Designing a minibinder against an Actinomycetes carboxymuconolactone decarboxylase-like domain-containing protein

Target sequence: MTASYETGERYLRGREVLASMNNDPDGLAFWRDVDPDVGPELDRLLGEHCFGDIWAGDGLDKRTRRIIVITTLANQNRMVQLHGHVKSALQQGFTKREILEIFRQLIAYAGFPTALSSVEVARNAFAEFDAETAAAETAAAEAAVQP

Starting binder sequence: SFKFSEEQQKLIKAFARKIMKALMEVLRSVDEISASEALFNADKYFESAIDEYPDEFDEIYEDFKKDNPDLTRDEFKRIIIRRAKKQMNTRLLV

This is the structural model for those sequences.
């Protein structure tokens, strides 16, 4: 059964933002499914507010918003989400050097442990991104030679 | 290259969500650096998760093969894993 918010403009805009990040917005179902009462509200808030209102806002560009999020997650020691946001940054055109510069900046304001732990996570995200890029290039090459 | 009906797409997404949840349990059981390494190696964990549901996987695969006779088990497994990775990407952003 489709809840009324799922067809609303704000929720759909949030899903469009997620899709533009080369993601499947249906990953929000993880939160929707945690509880039959609370889950749909989490899904709505994530789709409408986090992505539809805030990420889609025009007050800062998406690169700037990404840097804010990456910096925040590194300082909060949210390494799983940091991994995901570093990977998403690469998918959106950040270079590995630009991402490492964020953590280099954090040495001065958060200290070496925060910065270096973030670099370790970034290396894992870099390796995952490289592996996915290589796989996609191989698949594209194989498709191009098929009739 | 393969065409799936709207109903078949829902089945792929539901199975992908199941194996995504299985990986999330692994991430929850380890420290955060190990969790990041597990994400880099997600394909191994997703393959193991699929292998824990061999009857369900085979039933879905045989249904999909009826409409796509050239679809192999390995290709279908990779399709599911690719979908689970894209769902995981969303999950990790929040």

All structures and binding outcomes described here were computed, and none was measured.

Design 1 introduced Met20Leu, Leu39Arg and Phe40Tyr into the starting binder, and predicted affinity fell sharply. No reliable complex emerged. The original side chains had rested against target Phe30, His83 and the Asn124/Ala127/Glu128 patch, respectively, so added charge or altered shape may have spoiled their fit.

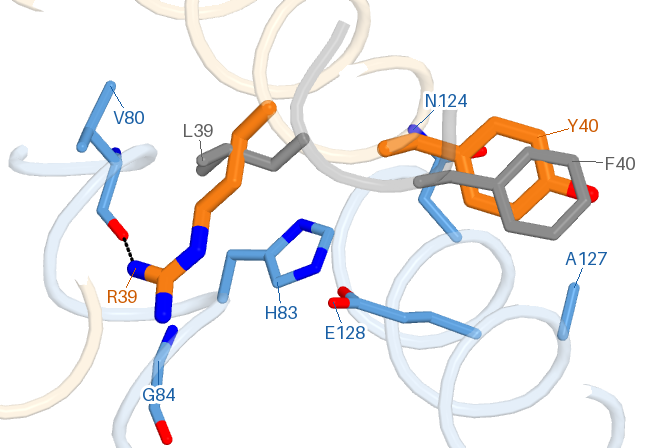
Binder Phe40Tyr and Leu39Arg near target His83, Asn124 and Glu128, with old side chains gray, new ones orange and target residues blue. These views use one predicted model apiece and draw its polar contacts as dashes; the description keeps to bonds found in a majority of the models.

Design 2 combined Arg17Gly, Ser36Thr, Glu37Lys and Asn89Asp. Predicted binding was weaker. In the binder's first helix, glycine gave up the salt bridge to target Asp33, while in the second, Thr36 lacked serine's hydrogen bonds to target His83 and Asn124. Asp89 formed a salt bridge with target Lys87, but near the like charges of Glu128 and Glu132.

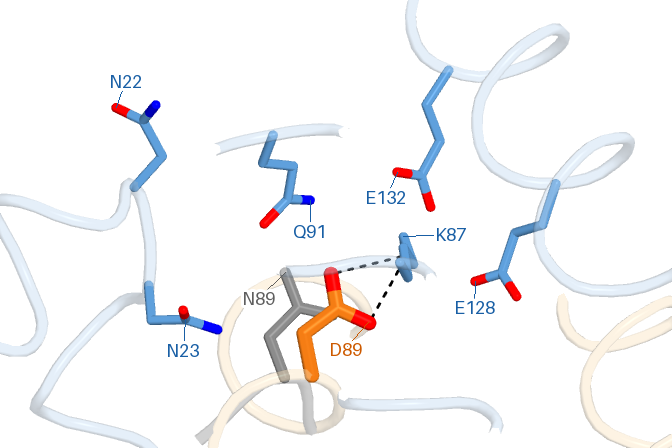
Binder Asn89Asp with target Asn23, Lys87, Glu128 and Glu132.

With Ser36Val and Lys86Arg, design 3 had a much poorer modelled interface and could not be placed with confidence. Valine lacks the hydroxyl that serine offered target His83 and Asn124, and Lys86 had lain against target Asp24. The effects could not be separated.

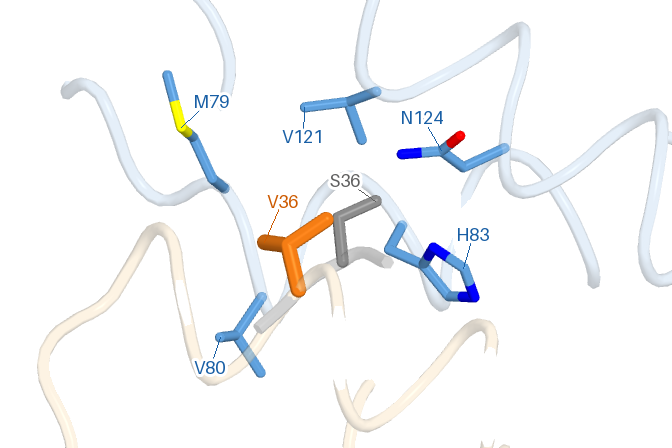
Binder Ser36Val with target His83, Val121 and Asn124.

Design 4 carried Glu37Thr, Leu39Thr, Gln87Lys and Leu92Ser, and predicted affinity dropped steeply. Its position on the target was uncertain. Small polar residues replaced leucines that had touched target His83 and Gly84, plausibly costing nonpolar packing, and the glutamine that had hydrogen-bonded to target Asp24 was gone.

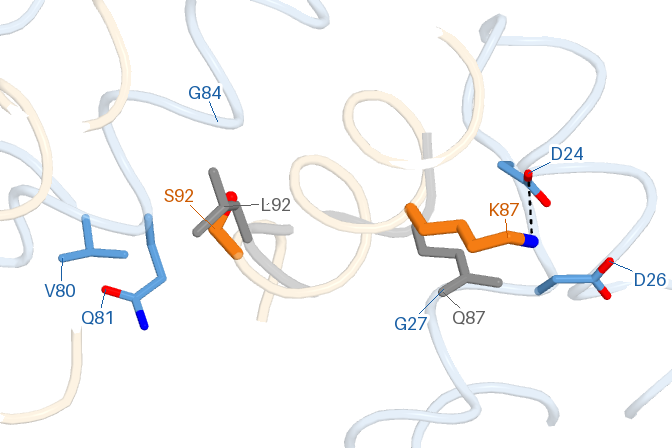
Binder Gln87Lys and Leu92Ser near target Asp24, Gly27 and Gly84.

Design 5 paired Gln87Met with Arg91Ala in the fourth helix, and predicted binding was stronger. Methionine traded the hydrogen bond to target Asp24 for packing on Asp26, keeping contact with Gly27. Alanine still touched target Phe30, and its backbone hydrogen-bonded to Trp31. Less polar side chains may suit this partly aromatic surface, though neither was tested alone. This became the parent sequence.

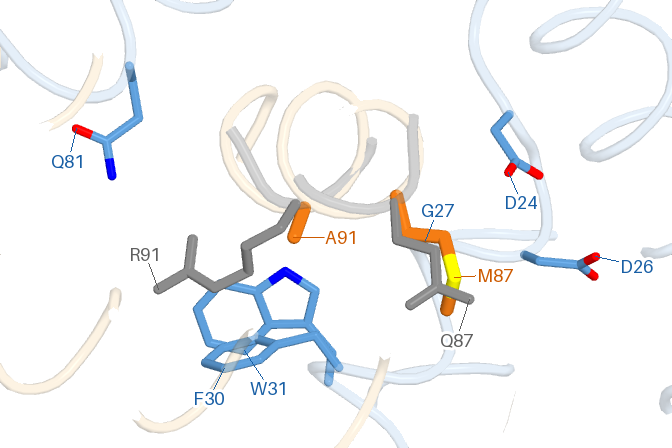
Binder Gln87Met and Arg91Ala with target Asp26, Gly27, Phe30 and Trp31.

In design 6, Glu32Phe, Ser36Tyr, Lys85His and Val94Trp made the modelled interface deteriorate severely. No dependable binding mode was found. The parent's Glu32 had hydrogen-bonded to the backbone of target Met79 and Val80, Lys85 had paired with target Glu132, and Val94 had nestled against target Trp31, Leu46 and Phe51. Bulky rings may have crowded the interface.

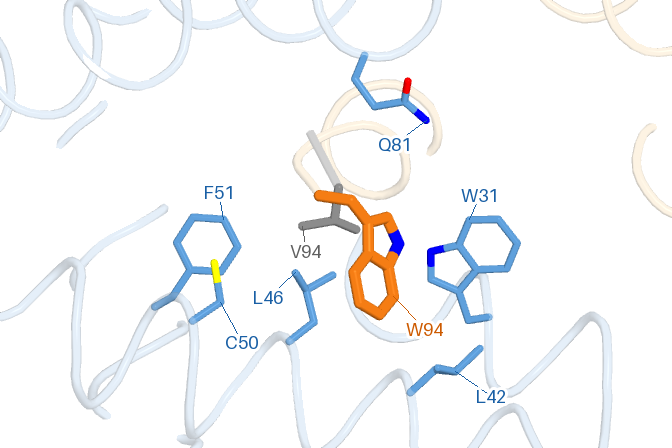
Binder Val94Trp with target Trp31, Leu46 and Phe51.

Design 7 contained Glu32Gln, Ser36Asn, Leu92Tyr and Leu93Gln. Predicted binding was far weaker. Near the binder's C-terminus, Gln93 gained hydrogen bonds to target Arg66, His85 and Ser88 but lost leucine's packing on Phe51. Binder positions 32 and 36 largely let go of the target. The new polar bonds apparently did not offset these losses.

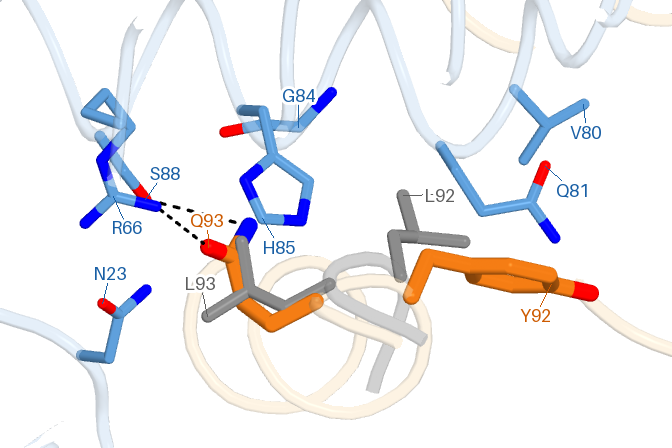
Binder Leu93Gln and Leu92Tyr with target Arg66, Val80, His85 and Ser88.

Ser36Met, Leu39Ile, Arg83Gly and Ala91Pro made up design 8, whose predicted affinity fell a long way. Met36 and Ile39 packed against target Val80 and His83, but serine's hydrogen bonds disappeared, as did the salt bridges from binder Arg83 to target Asp24 and Asp26. Glycine and proline may also have destabilized the fourth helix.

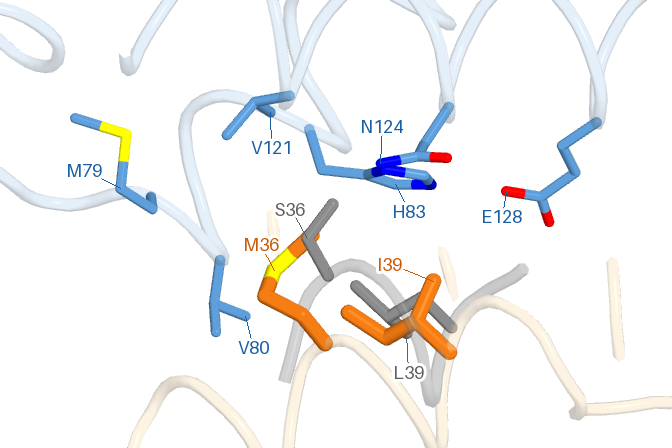
Binder Ser36Met and Leu39Ile with target Val80, His83 and Asn124.

Design 9 brought Lys13Tyr, Met20Val, Glu37Gln and Phe40His, and predicted binding was essentially unchanged. Tyr13 exchanged a salt bridge with target Asp26 for hydrogen bonds to Asp33 and the Ala29 backbone. Val20 still met target Phe30, and His40 kept Ala127 while trading Glu128 for Asn124. Gains and losses perhaps balanced, and the parent sequence was retained.

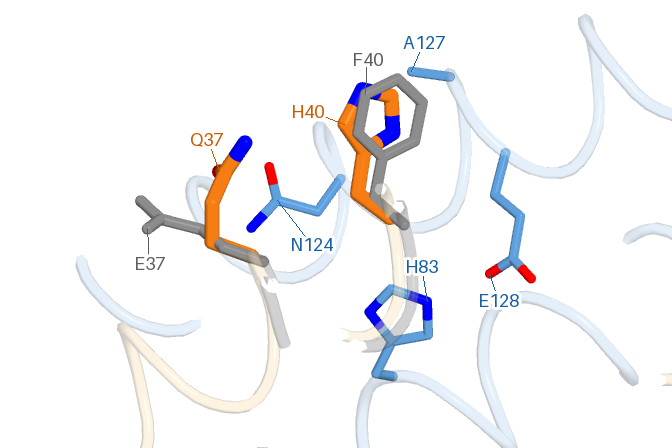
Binder Phe40His and Glu37Gln with target Asn124, Ala127 and Glu128.

Design 10 combined Lys13Arg, Leu27Ile, Ile33Leu and the reversion Ala91Arg. Predicted affinity fell. Arg13 preserved the salt bridge to target Asp26, and Ile27 and Leu33 gained packing on target Val80 and Glu120. However, position 91 lost its backbone hydrogen bond to target Trp31, and binder Arg17 separated from target Asp33. The decline fit a preference for alanine at 91 without proving it.

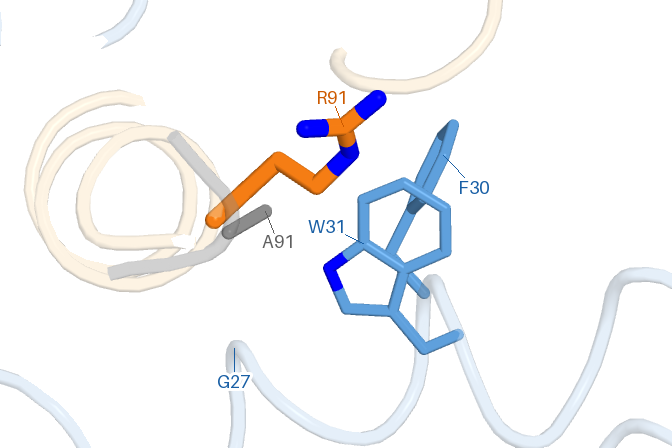
Binder Ala91Arg with target Gly27, Phe30 and Trp31.

For design 11, with Met24His, Met87Asn and Val94Trp, the modelled interface deteriorated greatly. His24 and Asn87 kept their predecessors' target partners, but both binder Trp94 and the neighbouring Leu93 lost contact with target Phe51. Tryptophan may have been too large for the tail to settle into this hydrophobic site.

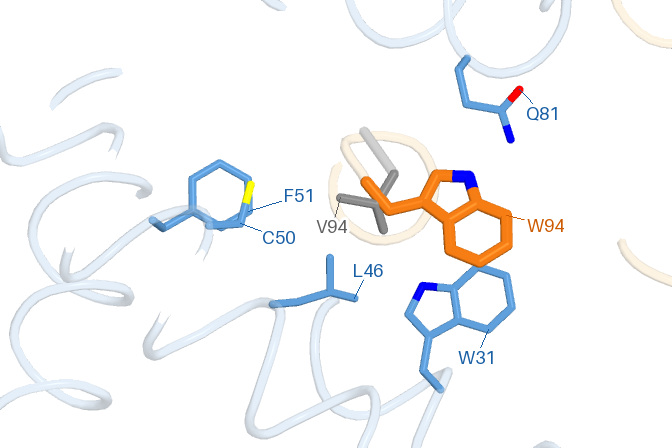
Binder Val94Trp with target Trp31, Leu46 and Phe51.

Design 12 introduced Leu27Met, Ile33Met, Asn89Phe and Ala91Asp. Predicted binding was much weaker, with no trustworthy placement. Phenylalanine could not replace asparagine's hydrogen bond to target Lys87, and aspartate put charge where alanine had touched target Phe30, both plausible penalties.

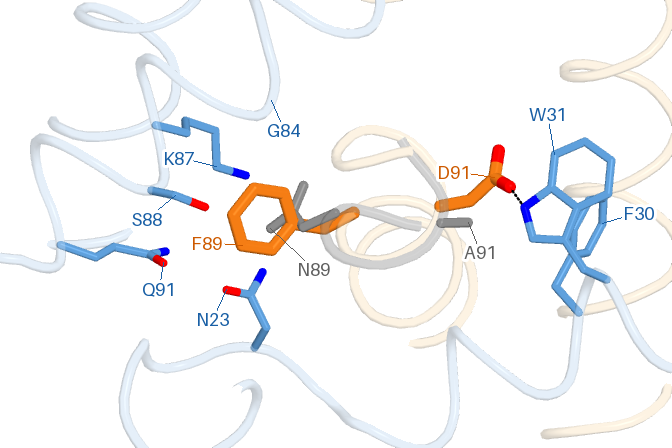
Binder Asn89Phe and Ala91Asp near target Phe30, Trp31 and Lys87.

With Leu27Ile, Glu32His, Lys85Asp and Leu93Phe, design 13 suffered a large fall in predicted affinity. Phe93 kept target Phe51 and His85 and reached further, to Leu18, Met21 and Arg66. However, His32 lost its hold on the target backbone, and Asp85, though paired with target Lys87, turned an attraction to Glu132 into a likely repulsion. Broader packing did not rescue the combination.

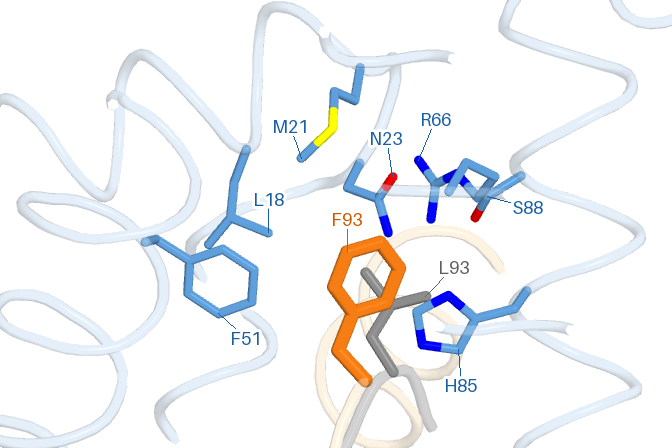
Binder Leu93Phe with target Leu18, Met21, Phe51, Arg66 and His85.

Design 14 carried Glu32Gln, Lys86Arg and Asn89Asp, and the modelled interface improved. Gln32 hydrogen-bonded to the backbone of target Asn77 and Met79, and Arg86 reached that of target Asn22. Asp89 formed a salt bridge with target Lys87 and a hydrogen bond to Gln91, despite the nearby glutamates. Each substitution had appeared in a poorer design, suggesting that context mattered. This became the parent sequence.

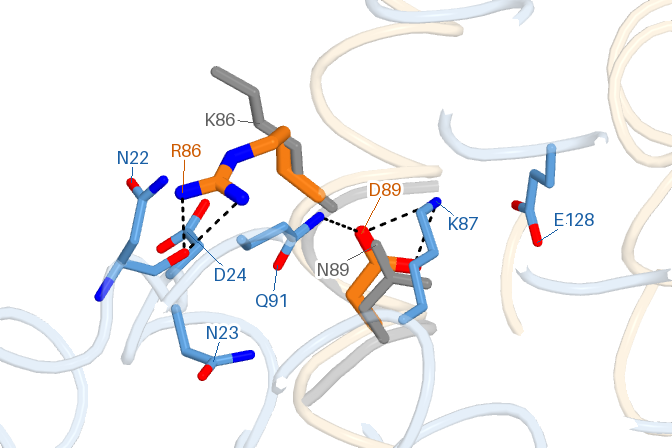
Binder Asn89Asp and Lys86Arg with target Asn22, Lys87 and Gln91.

Design 15 contained Ser36Arg, Met87Pro, Ala91Met and Leu93Glu. Predicted affinity fell drastically, and the binder had no well-defined position. Proline may have distorted the helix where methionine had met target Asp26 and Gly27, while glutamate brought charge to leucine's site against target Phe51.

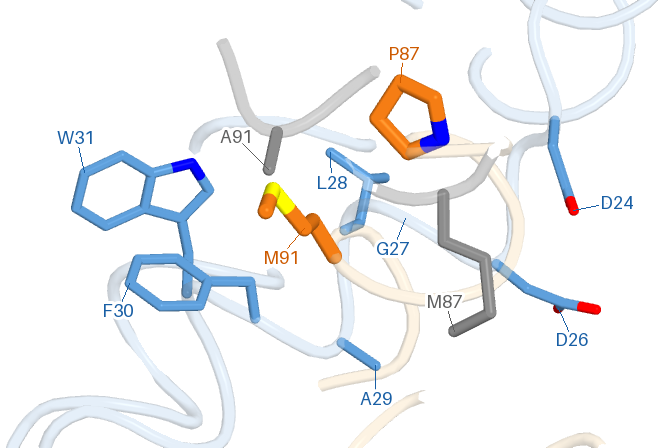
Binder Met87Pro and Ala91Met, overlaid on the parent's pose, near target Asp26, Gly27, Phe30 and Trp31.

Design 16 combined Ser36Val, Asp43Arg, Asp70Asn and Arg83Lys, and predicted affinity rose. The binder shifted: Val36 packed on target Trp31 and Gln81 in place of serine's polar contacts, binder Ala35 and Leu39 reached target Trp31 and Phe30, and Gln32 left target Met79. Neither aspartate had engaged the target steadily, whereas Arg43 bonded to its His83 and Glu128, and Asn70 to its Pro147 backbone. Lys83 kept the salt bridges to target Asp24 and Asp26. Valine had also featured in design 3, so its fit may depend on this new pose. These substitutions were carried into the parent sequence.

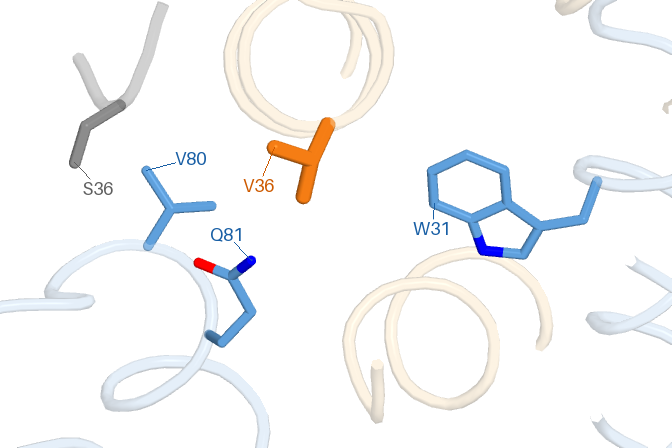
Binder Ser36Val with target Trp31, Val80 and Gln81, with the old binder overlaid on the new pose.

Design 17 paired Ser1Gly with Met87Leu, and predicted binding was weaker. Position 1 only grazed target Ala143 either way. Leu87 gained target Asp24 but lost Phe30, suggesting that methionine's longer, flexible side chain better reached the ring.

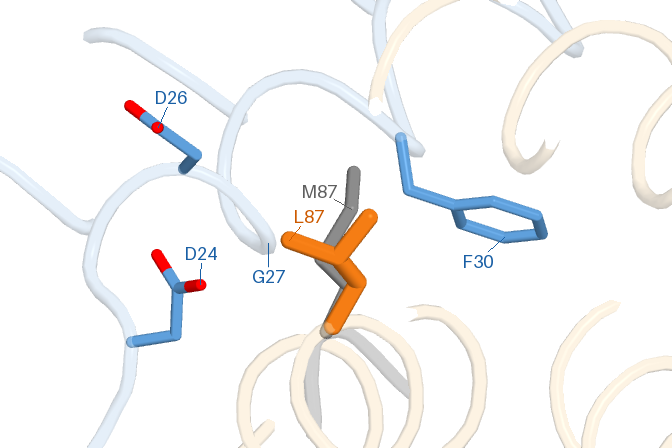
Binder Met87Leu with target Asp24, Asp26, Gly27 and Phe30.

Design 16 was the best overall, with a confidently modelled interface and far stronger predicted binding than the start. It carried Glu32Gln, Ser36Val, Asp43Arg, Asp70Asn, Arg83Lys, Lys86Arg, Gln87Met, Asn89Asp and Arg91Ala.

Final binder sequence: SFKFSEEQQKLIKAFARKIMKALMEVLRSVDQISAVEALFNARKYFESAIDEYPDEFDEIYEDFKKDNPNLTRDEFKRIIIRKAKRMMDTALLV

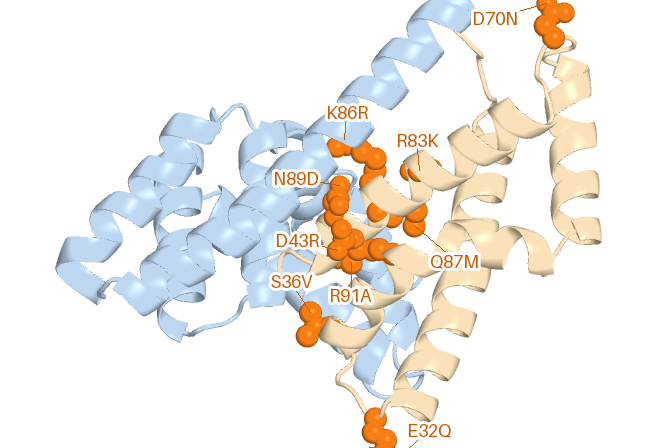
The final complex, with the target pale blue, the binder pale orange and side chains that differ from the start as orange spheres.

The predictions favored nonpolar cover for target Phe30 and Trp31, supplied by binder Met20, Ala35, Val36, Leu39, Met87, Met88 and Ala91. They also favored an aliphatic tail, with binder Leu93 against target Phe51 and His85, and Val94 against target Trp31 and Leu46. Around these patches they favored complementary charges: basic binder residues at 13 and 83 for target Asp26 and Asp24, at 17 for Asp33 and at 43 for Glu128, with an acidic residue at binder position 89 for target Lys87. Binder Arg86 added hydrogen bonds to target Asn22.

The predictions disfavored designs with tryptophan at binder position 94, polar residues at 93, bulky or charged residues at 91, acid at 85, or glycine or proline within the contacting helices. Because substitutions always came in groups, these preferences remain inferences, and some may hold only in one pose.